The starting design is a nanobody that lies across the helices of its target, an addiction module toxin of the RelE/StbE family from Alphaproteobacteria, with CDR3 reaching the neighbouring strands. Residues are numbered sequentially along each chain, without an antibody numbering scheme.

Target sequence: MRIRATSSAERDLVGIRRYISVDNPRAAQRVVGRIRSSAMRLVDQPEIGRPGERDGTREWVVSGLPYIIVYRVDWTRAEIVLLNVFHGAQDR

Starting design: QVQLVESGGGLVQPGGRLRLSCAASGFTFSIFEMQWYRQSPGTERELVAAIDGGDGRTDYGDSVKGRFTISRDNAKTTVYLEMNSLKPEDTATYYCSADGLLAQYWGRGTQVTVSS

Computed backbone of the complex, before any changes:
Amino acid sequence: MRIRATSSAERDLVGIRRYISVDNPRAAQRVVGRIRSSAMRLVDQPEIGRPGERDGTREWVVSGLPYIIVYRVDWTRAEIVLLNVFHGAQDR
Amino acid sequence: QVQLVESGGGLVQPGGRLRLSCAASGFTFSIFEMQWYRQSPGTERELVAAIDGGDGRTDYGDSVKGRFTISRDNAKTTVYLEMNSLKPEDTATYYCSADGLLAQYWGRGTQVTVSS
């Protein structure tokens, strides 16, 4: 499976990094790395996430962190598309 | 494809100044956080400075606060590091970086040497 991130997903990550960096830049780097590692699992396990709130999307919870990756699987193109990353307590 | 190309390194005396540039291509520059890292032989890479793609908020490592300034020019897709009051401890290879959801991208580095 190929994997790509939309501009919206990249923007979400930048916001998360910025939010954490206010108090702890080193922690921000660790969180970004863990979100990345968690997203890469979808290459091997495209359906590991639960069905998402929007039709055709799935949600994958980053283990041990309150972050959720929203994605879709395009089976015709063999592609995983990362749509958003948000904090589990955020309104979506 | 992503490219990050640093320039502006060199040899400078203690107390001197340098300005590094990093020309970027292959991604939507204006939304990415851009970063400078540095590394001396035998040490881990350390974050020197970062600048947000949105509101341009900056962050600095403790050892460079007040001496270094990061800035960006989105029209030229270039990030800068202004280095003032340089110390021998600032001697390192300086790397430009863009940290995305799927990968962290790196330039090849530029050498900065501070020596009398």

In CDR3, Leu101 rests against the target's Ala5, Ala9, Leu13, Leu82 and Val85, and Leu102 against its Ile3, Arg4, Ala5 and Leu82. Beside this largely hydrophobic patch, acidic nanobody residues form salt bridges with target arginines: Glu33 with Arg17, Asp52 and Asp55 with Arg18, and Asp99 with Arg17 and Arg36. The backbone of Gly100 also hydrogen-bonds to Arg36. All structures and binding changes described here come from a model's assessment of each predicted interface, and none has been measured.

The first mutant combines I31F in CDR1 with D55E and D59R in CDR2, and it ranks better than the start. Where Ile31 touched only the target's Ser7, the larger Phe31 also covers Glu10 and Arg11. Glu55 gives up the salt bridge to Arg18. Arg59 hydrogen-bonds to the backbone of the target's Pro25 and leans on that residue, though it brings a positive charge close to Arg17. The added contact surface may outweigh these costs, but no single substitution can be credited. All three enter the running best.

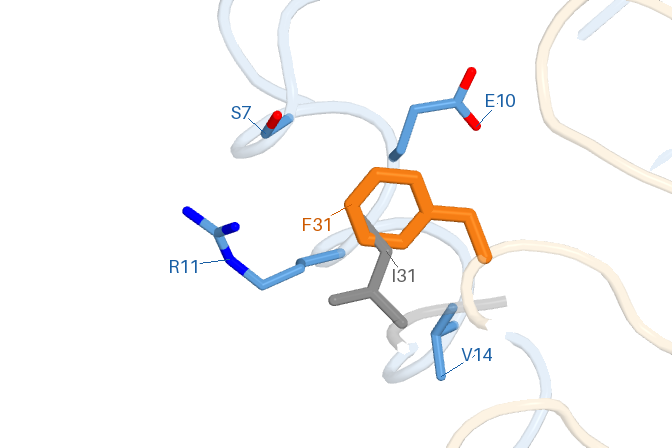
I31F beside the target's Ser7, Glu10, Arg11 and Val14, with the old side chain in gray, the new one in orange and target residues in blue. Here and below, any dashes link polar atoms that lie close in one sampled model; the description keeps to bonds found in a majority of the models.

G100N, in CDR3, is predicted to be strongly deleterious. Gly100 bonded to the target's Arg36 through its backbone, whereas the mutant has no reliable pose. Glycine takes little room and allows unusual backbone angles, so the loop as currently arranged may be unable to accommodate asparagine.

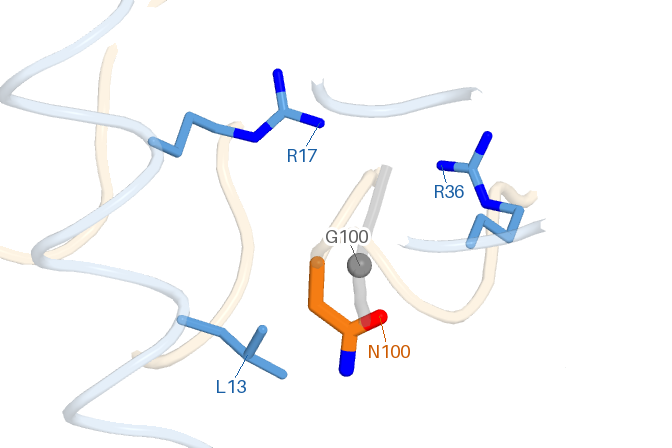
G100N with the target's Leu13, Arg17 and Arg36.

G100Y likewise ranks far worse, and the model cannot place the nanobody with confidence. An aromatic ring plausibly crowds the spot where the glycine approached the target's Arg36. Gly100 stays in the running best.

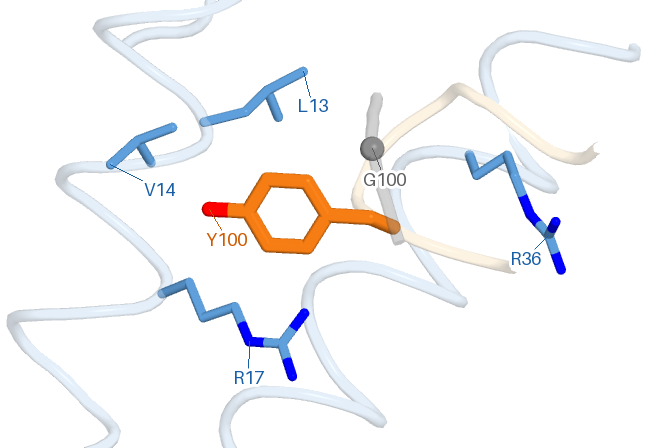
G100Y with the target's Leu13, Val14, Arg17 and Arg36.

Together, E33Q, R59V, D99E and L102W are expected to hurt greatly. Gln33 lacks the charge that paired with the target's Arg17, Val59 cannot make the side-chain bond to Pro25, Glu99 lengthens an acid engaged with Arg17 and Arg36, and Trp102 adds bulk against the strand bearing Ile3. With no dependable pose, these possible causes cannot be separated.

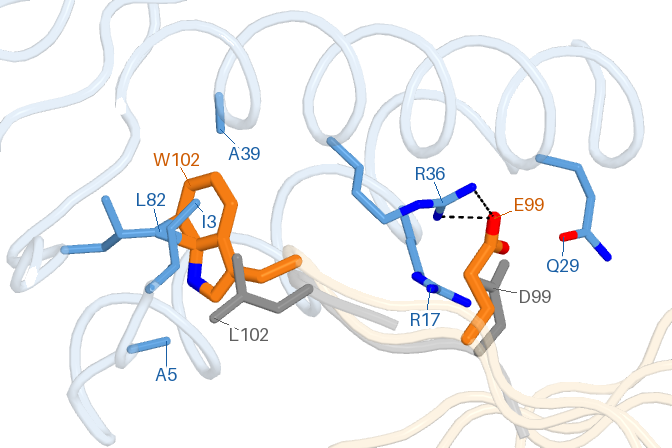
L102W and D99E among target residues including Ile3, Ala5, Arg17, Arg36 and Leu82.

The mutant carrying E33D, A103Y and Q104D also ranks far worse and has no convincing pose. Aspartate keeps the charge of Glu33 but may fall short of the target's Arg17. The nanobody's Ala103 and Gln104 only grazed Arg36, and a tyrosine at that margin could disturb CDR3.

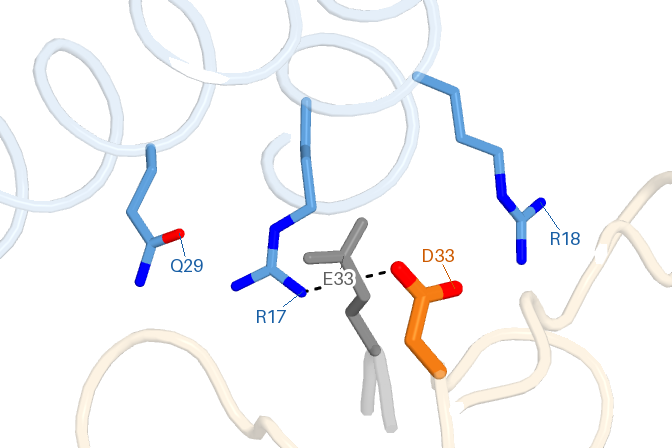
E33D with the target's Arg17, Arg18 and Gln29.

R59I on its own is predicted to be beneficial. Isoleucine keeps the contact with the target's Pro25 and loses the hydrogen bond, but it also removes the positive charge near Arg17, which is the likely source of the gain. Elsewhere, the nanobody's Glu33 replaces Gln35 and Asp99 as the partner of the target's Gln29, and Asp52 loses its salt bridge to Arg18. Ile59 joins the running best.

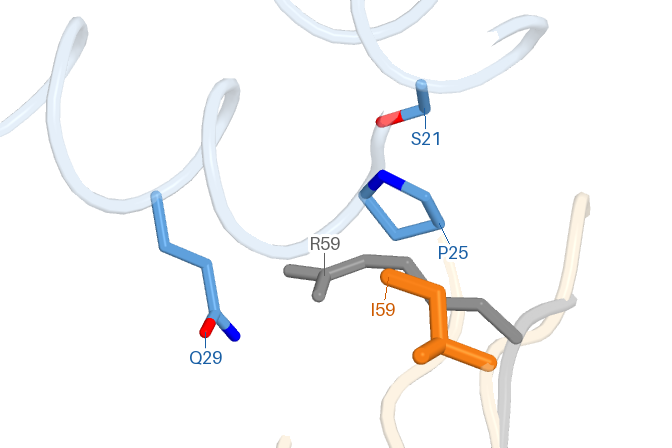
R59I with the target's Ser21, Pro25 and Gln29.

Combining F31T, R57I and I59D gives a mutant that ranks far worse. The smaller Thr31 retains the target's Glu10 but loses Ser7 and Arg11. Ile57 rests on Arg18, which Arg57 only brushed, and Asp59 sits against Pro25 without finding a salt bridge. Reduced CDR1 coverage and an unpaired acid could both contribute, although the contacts hardly explain so large a fall.

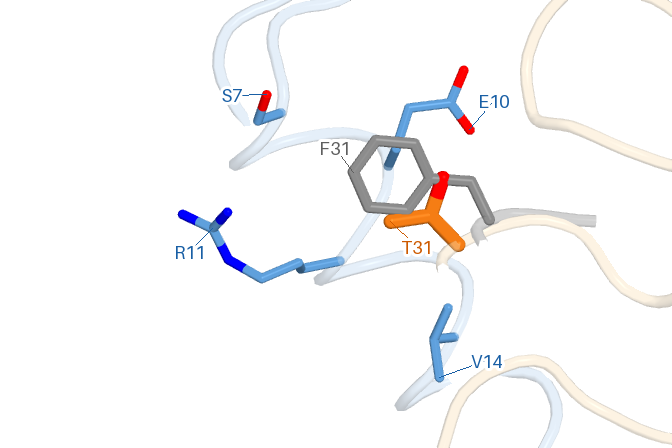
F31T with the target's Ser7, Glu10, Arg11 and Val14.

F31T and I59D return alongside D99E and G100N, and this mutant ranks better. The pose shifts. Thr31 has no stable contact, while Asp59 leaves the target's Pro25 for a salt bridge with Arg17. Glu99 releases Arg17, keeps its salt bridge to Arg36 and lies against Val32. Asn100 preserves the backbone bond to Arg36 and adds contact with Glu10. The nanobody's Glu33 also reaches the target's Val14, and framework Glu44 meets Arg26.

Each of these substitutions has already appeared in a much poorer mutant, G100N by itself, so their value evidently depends on context. One reading is that the shift makes room for Asn100 and lets separate acids serve Arg17 and Arg36. All four are carried into the running best.

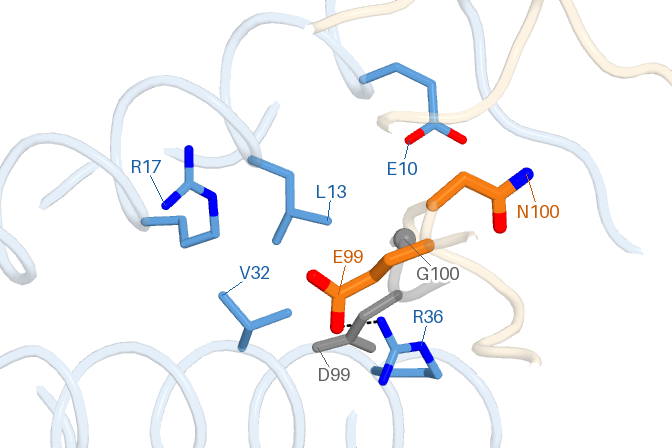
D99E and G100N with the target's Glu10, Leu13, Arg17, Val32 and Arg36.

Q35E, A50T, L101S and A103F together are predicted to be highly deleterious, leaving no trustworthy pose. The nanobody's Gln35, Ala50 and Ala103 were peripheral, whereas Leu101 filled the hydrophobic patch around the target's Leu13, Leu82 and Val85. A small, polar serine would leave that patch uncovered, which makes L101S the natural suspect, though it is not tested alone.

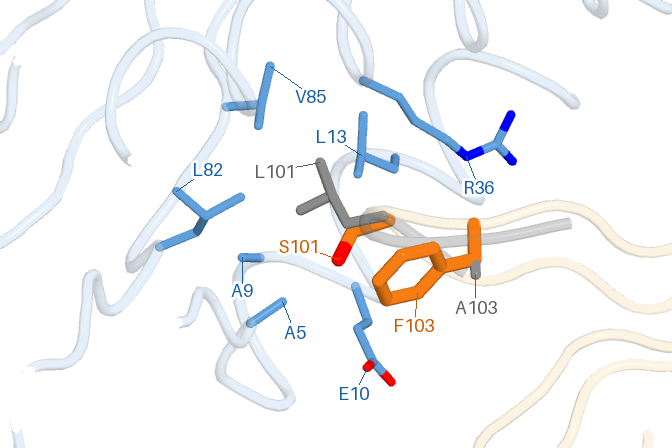
L101S and A103F among target residues including Ala5, Leu13, Arg36, Leu82 and Val85.

A large loss is also expected from D59E, N100T, L102N and A103S, for which the model settles on no pose. Asn102 puts a polar amide where leucine lay against the target's Ile3 and Arg4, and Thr100 branches next to the backbone that bonded to Arg36. Glu59 keeps its charge but changes its reach toward Arg17. Any of these might be responsible.

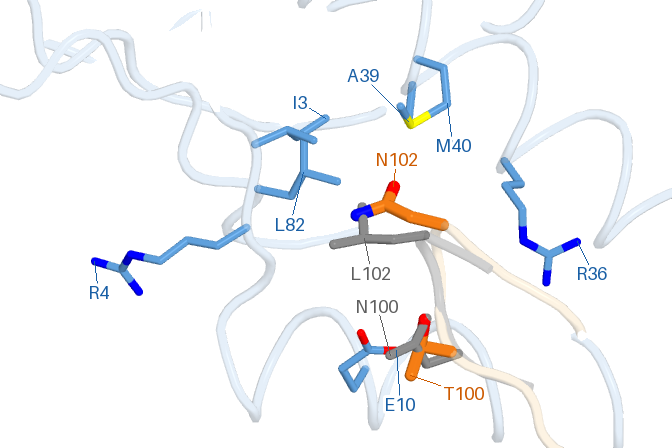
L102N and N100T, laid onto the earlier design's pose, near target residues including Ile3, Arg4, Glu10 and Arg36.

E55G, in CDR2, ranks worse. Neither residue holds a lasting contact with the target, so direct contacts do not explain the result. The nanobody's Glu33 stops lying against the target's Arg17 while Leu47 moves onto it, suggesting an indirect effect of a more flexible loop or a lost negative charge. Glu55 is retained.

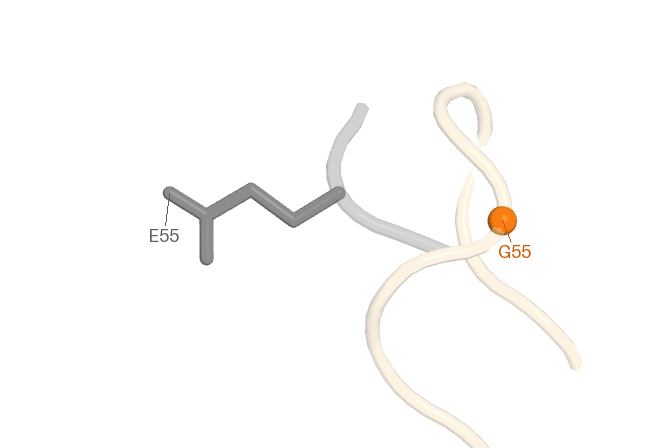
E55G, with the old binder laid onto the new pose and no target residue close enough to be drawn.

The combination of D59F, L101M and A103I is expected to hurt. Phe59 trades the salt bridge with the target's Arg17 for contact with Arg18 and Ser21, and Glu99 picks up Arg17. Met101 keeps most of the leucine's contacts, missing Ala9, while Ile103 remains marginal. Keeping a hydrophobic residue at position 101 may be why this mutant still has a defined pose.

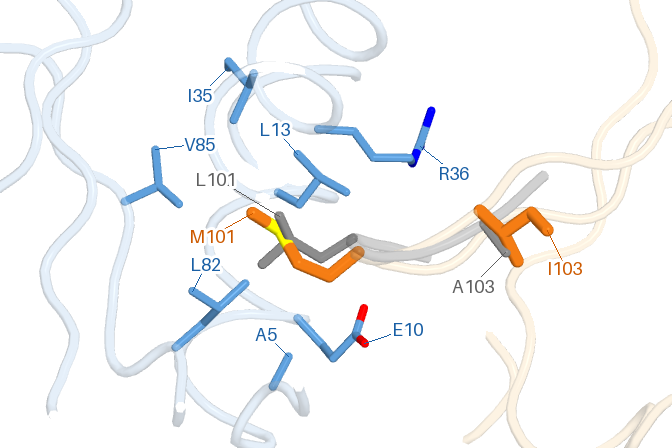
L101M and A103I among target residues including Ala5, Leu13, Arg36, Leu82 and Val85.

With D59W, L101D, L102D and A103W, the design ranks far worse and loses any reliable pose. Both CDR3 leucines become charged, and burying carboxylates against the target's Ile3, Leu13, Leu82 and Val85 should be costly. Trp59 also removes a partner of Arg17. The target's many arginines do not appear to make acids welcome everywhere.

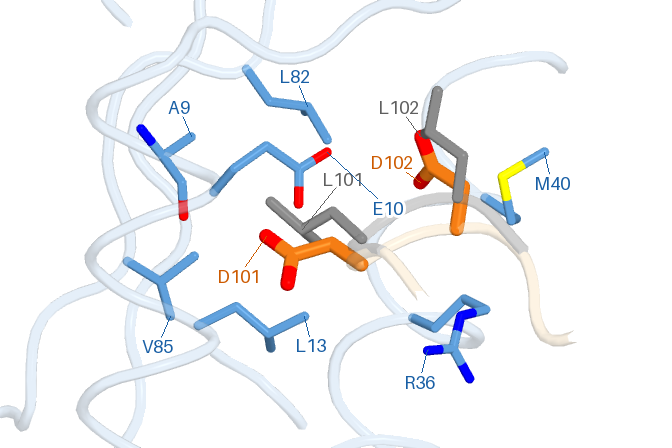
L101D and L102D, laid onto the earlier design's pose, near target residues including Leu13, Arg36, Leu82 and Val85.

The single substitution Q35Y is predicted to be strongly deleterious. Gln35 scarcely reached the target's Arg17, whereas Tyr35 lies against it and hydrogen-bonds to it. The nanobody's Tyr37 and Glu99 also engage Arg17, but both Glu33 and Asp59 lose their salt bridges to it. The new contacts seem to displace a more valuable arrangement of charges.

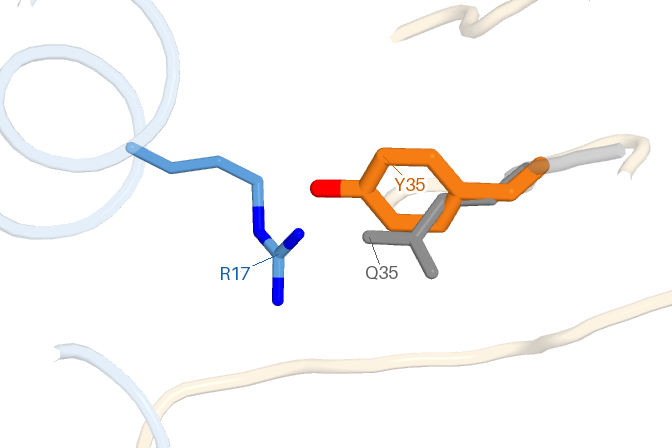
Q35Y with the target's Arg17.

N100L ranks far worse, with no credible pose. Asn100 lay against the target's Glu10 and bonded to Arg36 through its backbone. Leucine is similar in size, so its nonpolar character or different backbone preferences may be at fault in this charged setting.

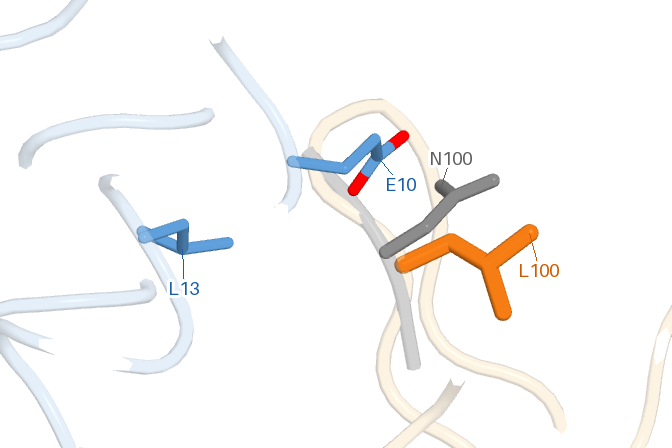
N100L with the target's Glu10 and Leu13.

D59T is expected to hurt substantially. Threonine offers a hydrogen bond to the target's Arg18 in place of the salt bridge to Arg17, and a new bridge from Glu99 to Arg17 does not make up the difference. Because this substitution is made alone, it is the clearest evidence that the shifted pose relies on Asp59.

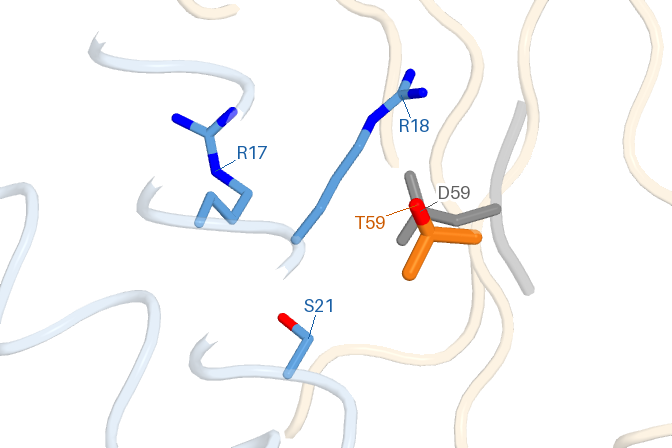
D59T with the target's Arg17, Arg18 and Ser21.

T58A, in CDR2, is predicted to be beneficial and enters the running best. Threonine and alanine both make only glancing contact with the target's Arg18, so the contacts offer no explanation. The smaller side chain might let the neighbouring Arg57 and Asp59 settle more favorably.

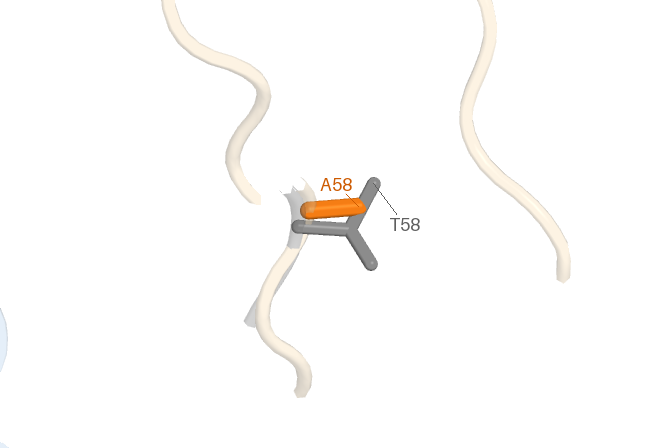
T58A, with no target residue close enough to be drawn.

This mutant is the best design overall, ranking far better than the start and having a confidently predicted interface. Its net substitutions are I31T, D55E, T58A, D99E and G100N, with position 59 back at its original aspartate.

Final design: QVQLVESGGGLVQPGGRLRLSCAASGFTFSTFEMQWYRQSPGTERELVAAIDGGEGRADYGDSVKGRFTISRDNAKTTVYLEMNSLKPEDTATYYCSAENLLAQYWGRGTQVTVSS

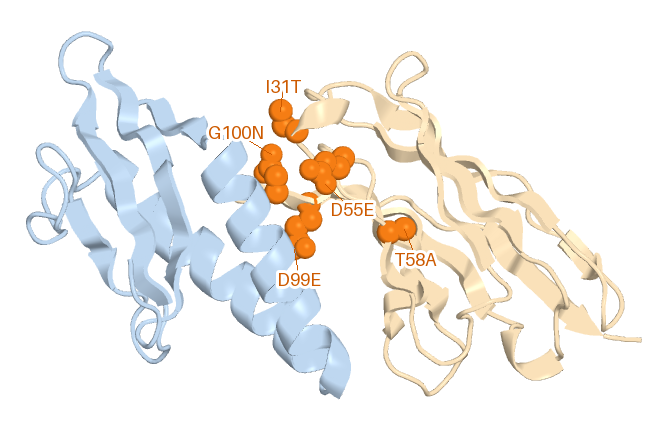
The whole final complex, with the target in pale blue, the binder in pale orange and side chains that differ from the start as orange spheres.

The predictions favor a binder that pairs a hydrophobic anchor with well-placed acids. Leu101 covers the target's Ala5, Ala9, Leu13, Leu82 and Val85, and Leu102 covers Ile3. Every mutant with a polar or charged residue at either position ranks far worse, though always in the company of other substitutions. On the helices, Glu33 pairs with the target's Arg17, Asp52 with Arg18, Asp59 with both, and Glu99 with Arg36. From the framework, Glu44 pairs with Arg26 and Tyr37 rests on Gln29.

At binder position 100, the model favors glycine in the original pose and asparagine in the shifted one, each with a backbone bond to the target's Arg36. It also prefers Glu55 to glycine and Ala58 to threonine, despite their lack of firm contacts. The changes to avoid, on these predictions, are tyrosine or leucine at position 100, a positive charge at 59, loss of Asp59 once it is paired, and a bulky residue at 35 that draws the target's Arg17 away from its acidic partners.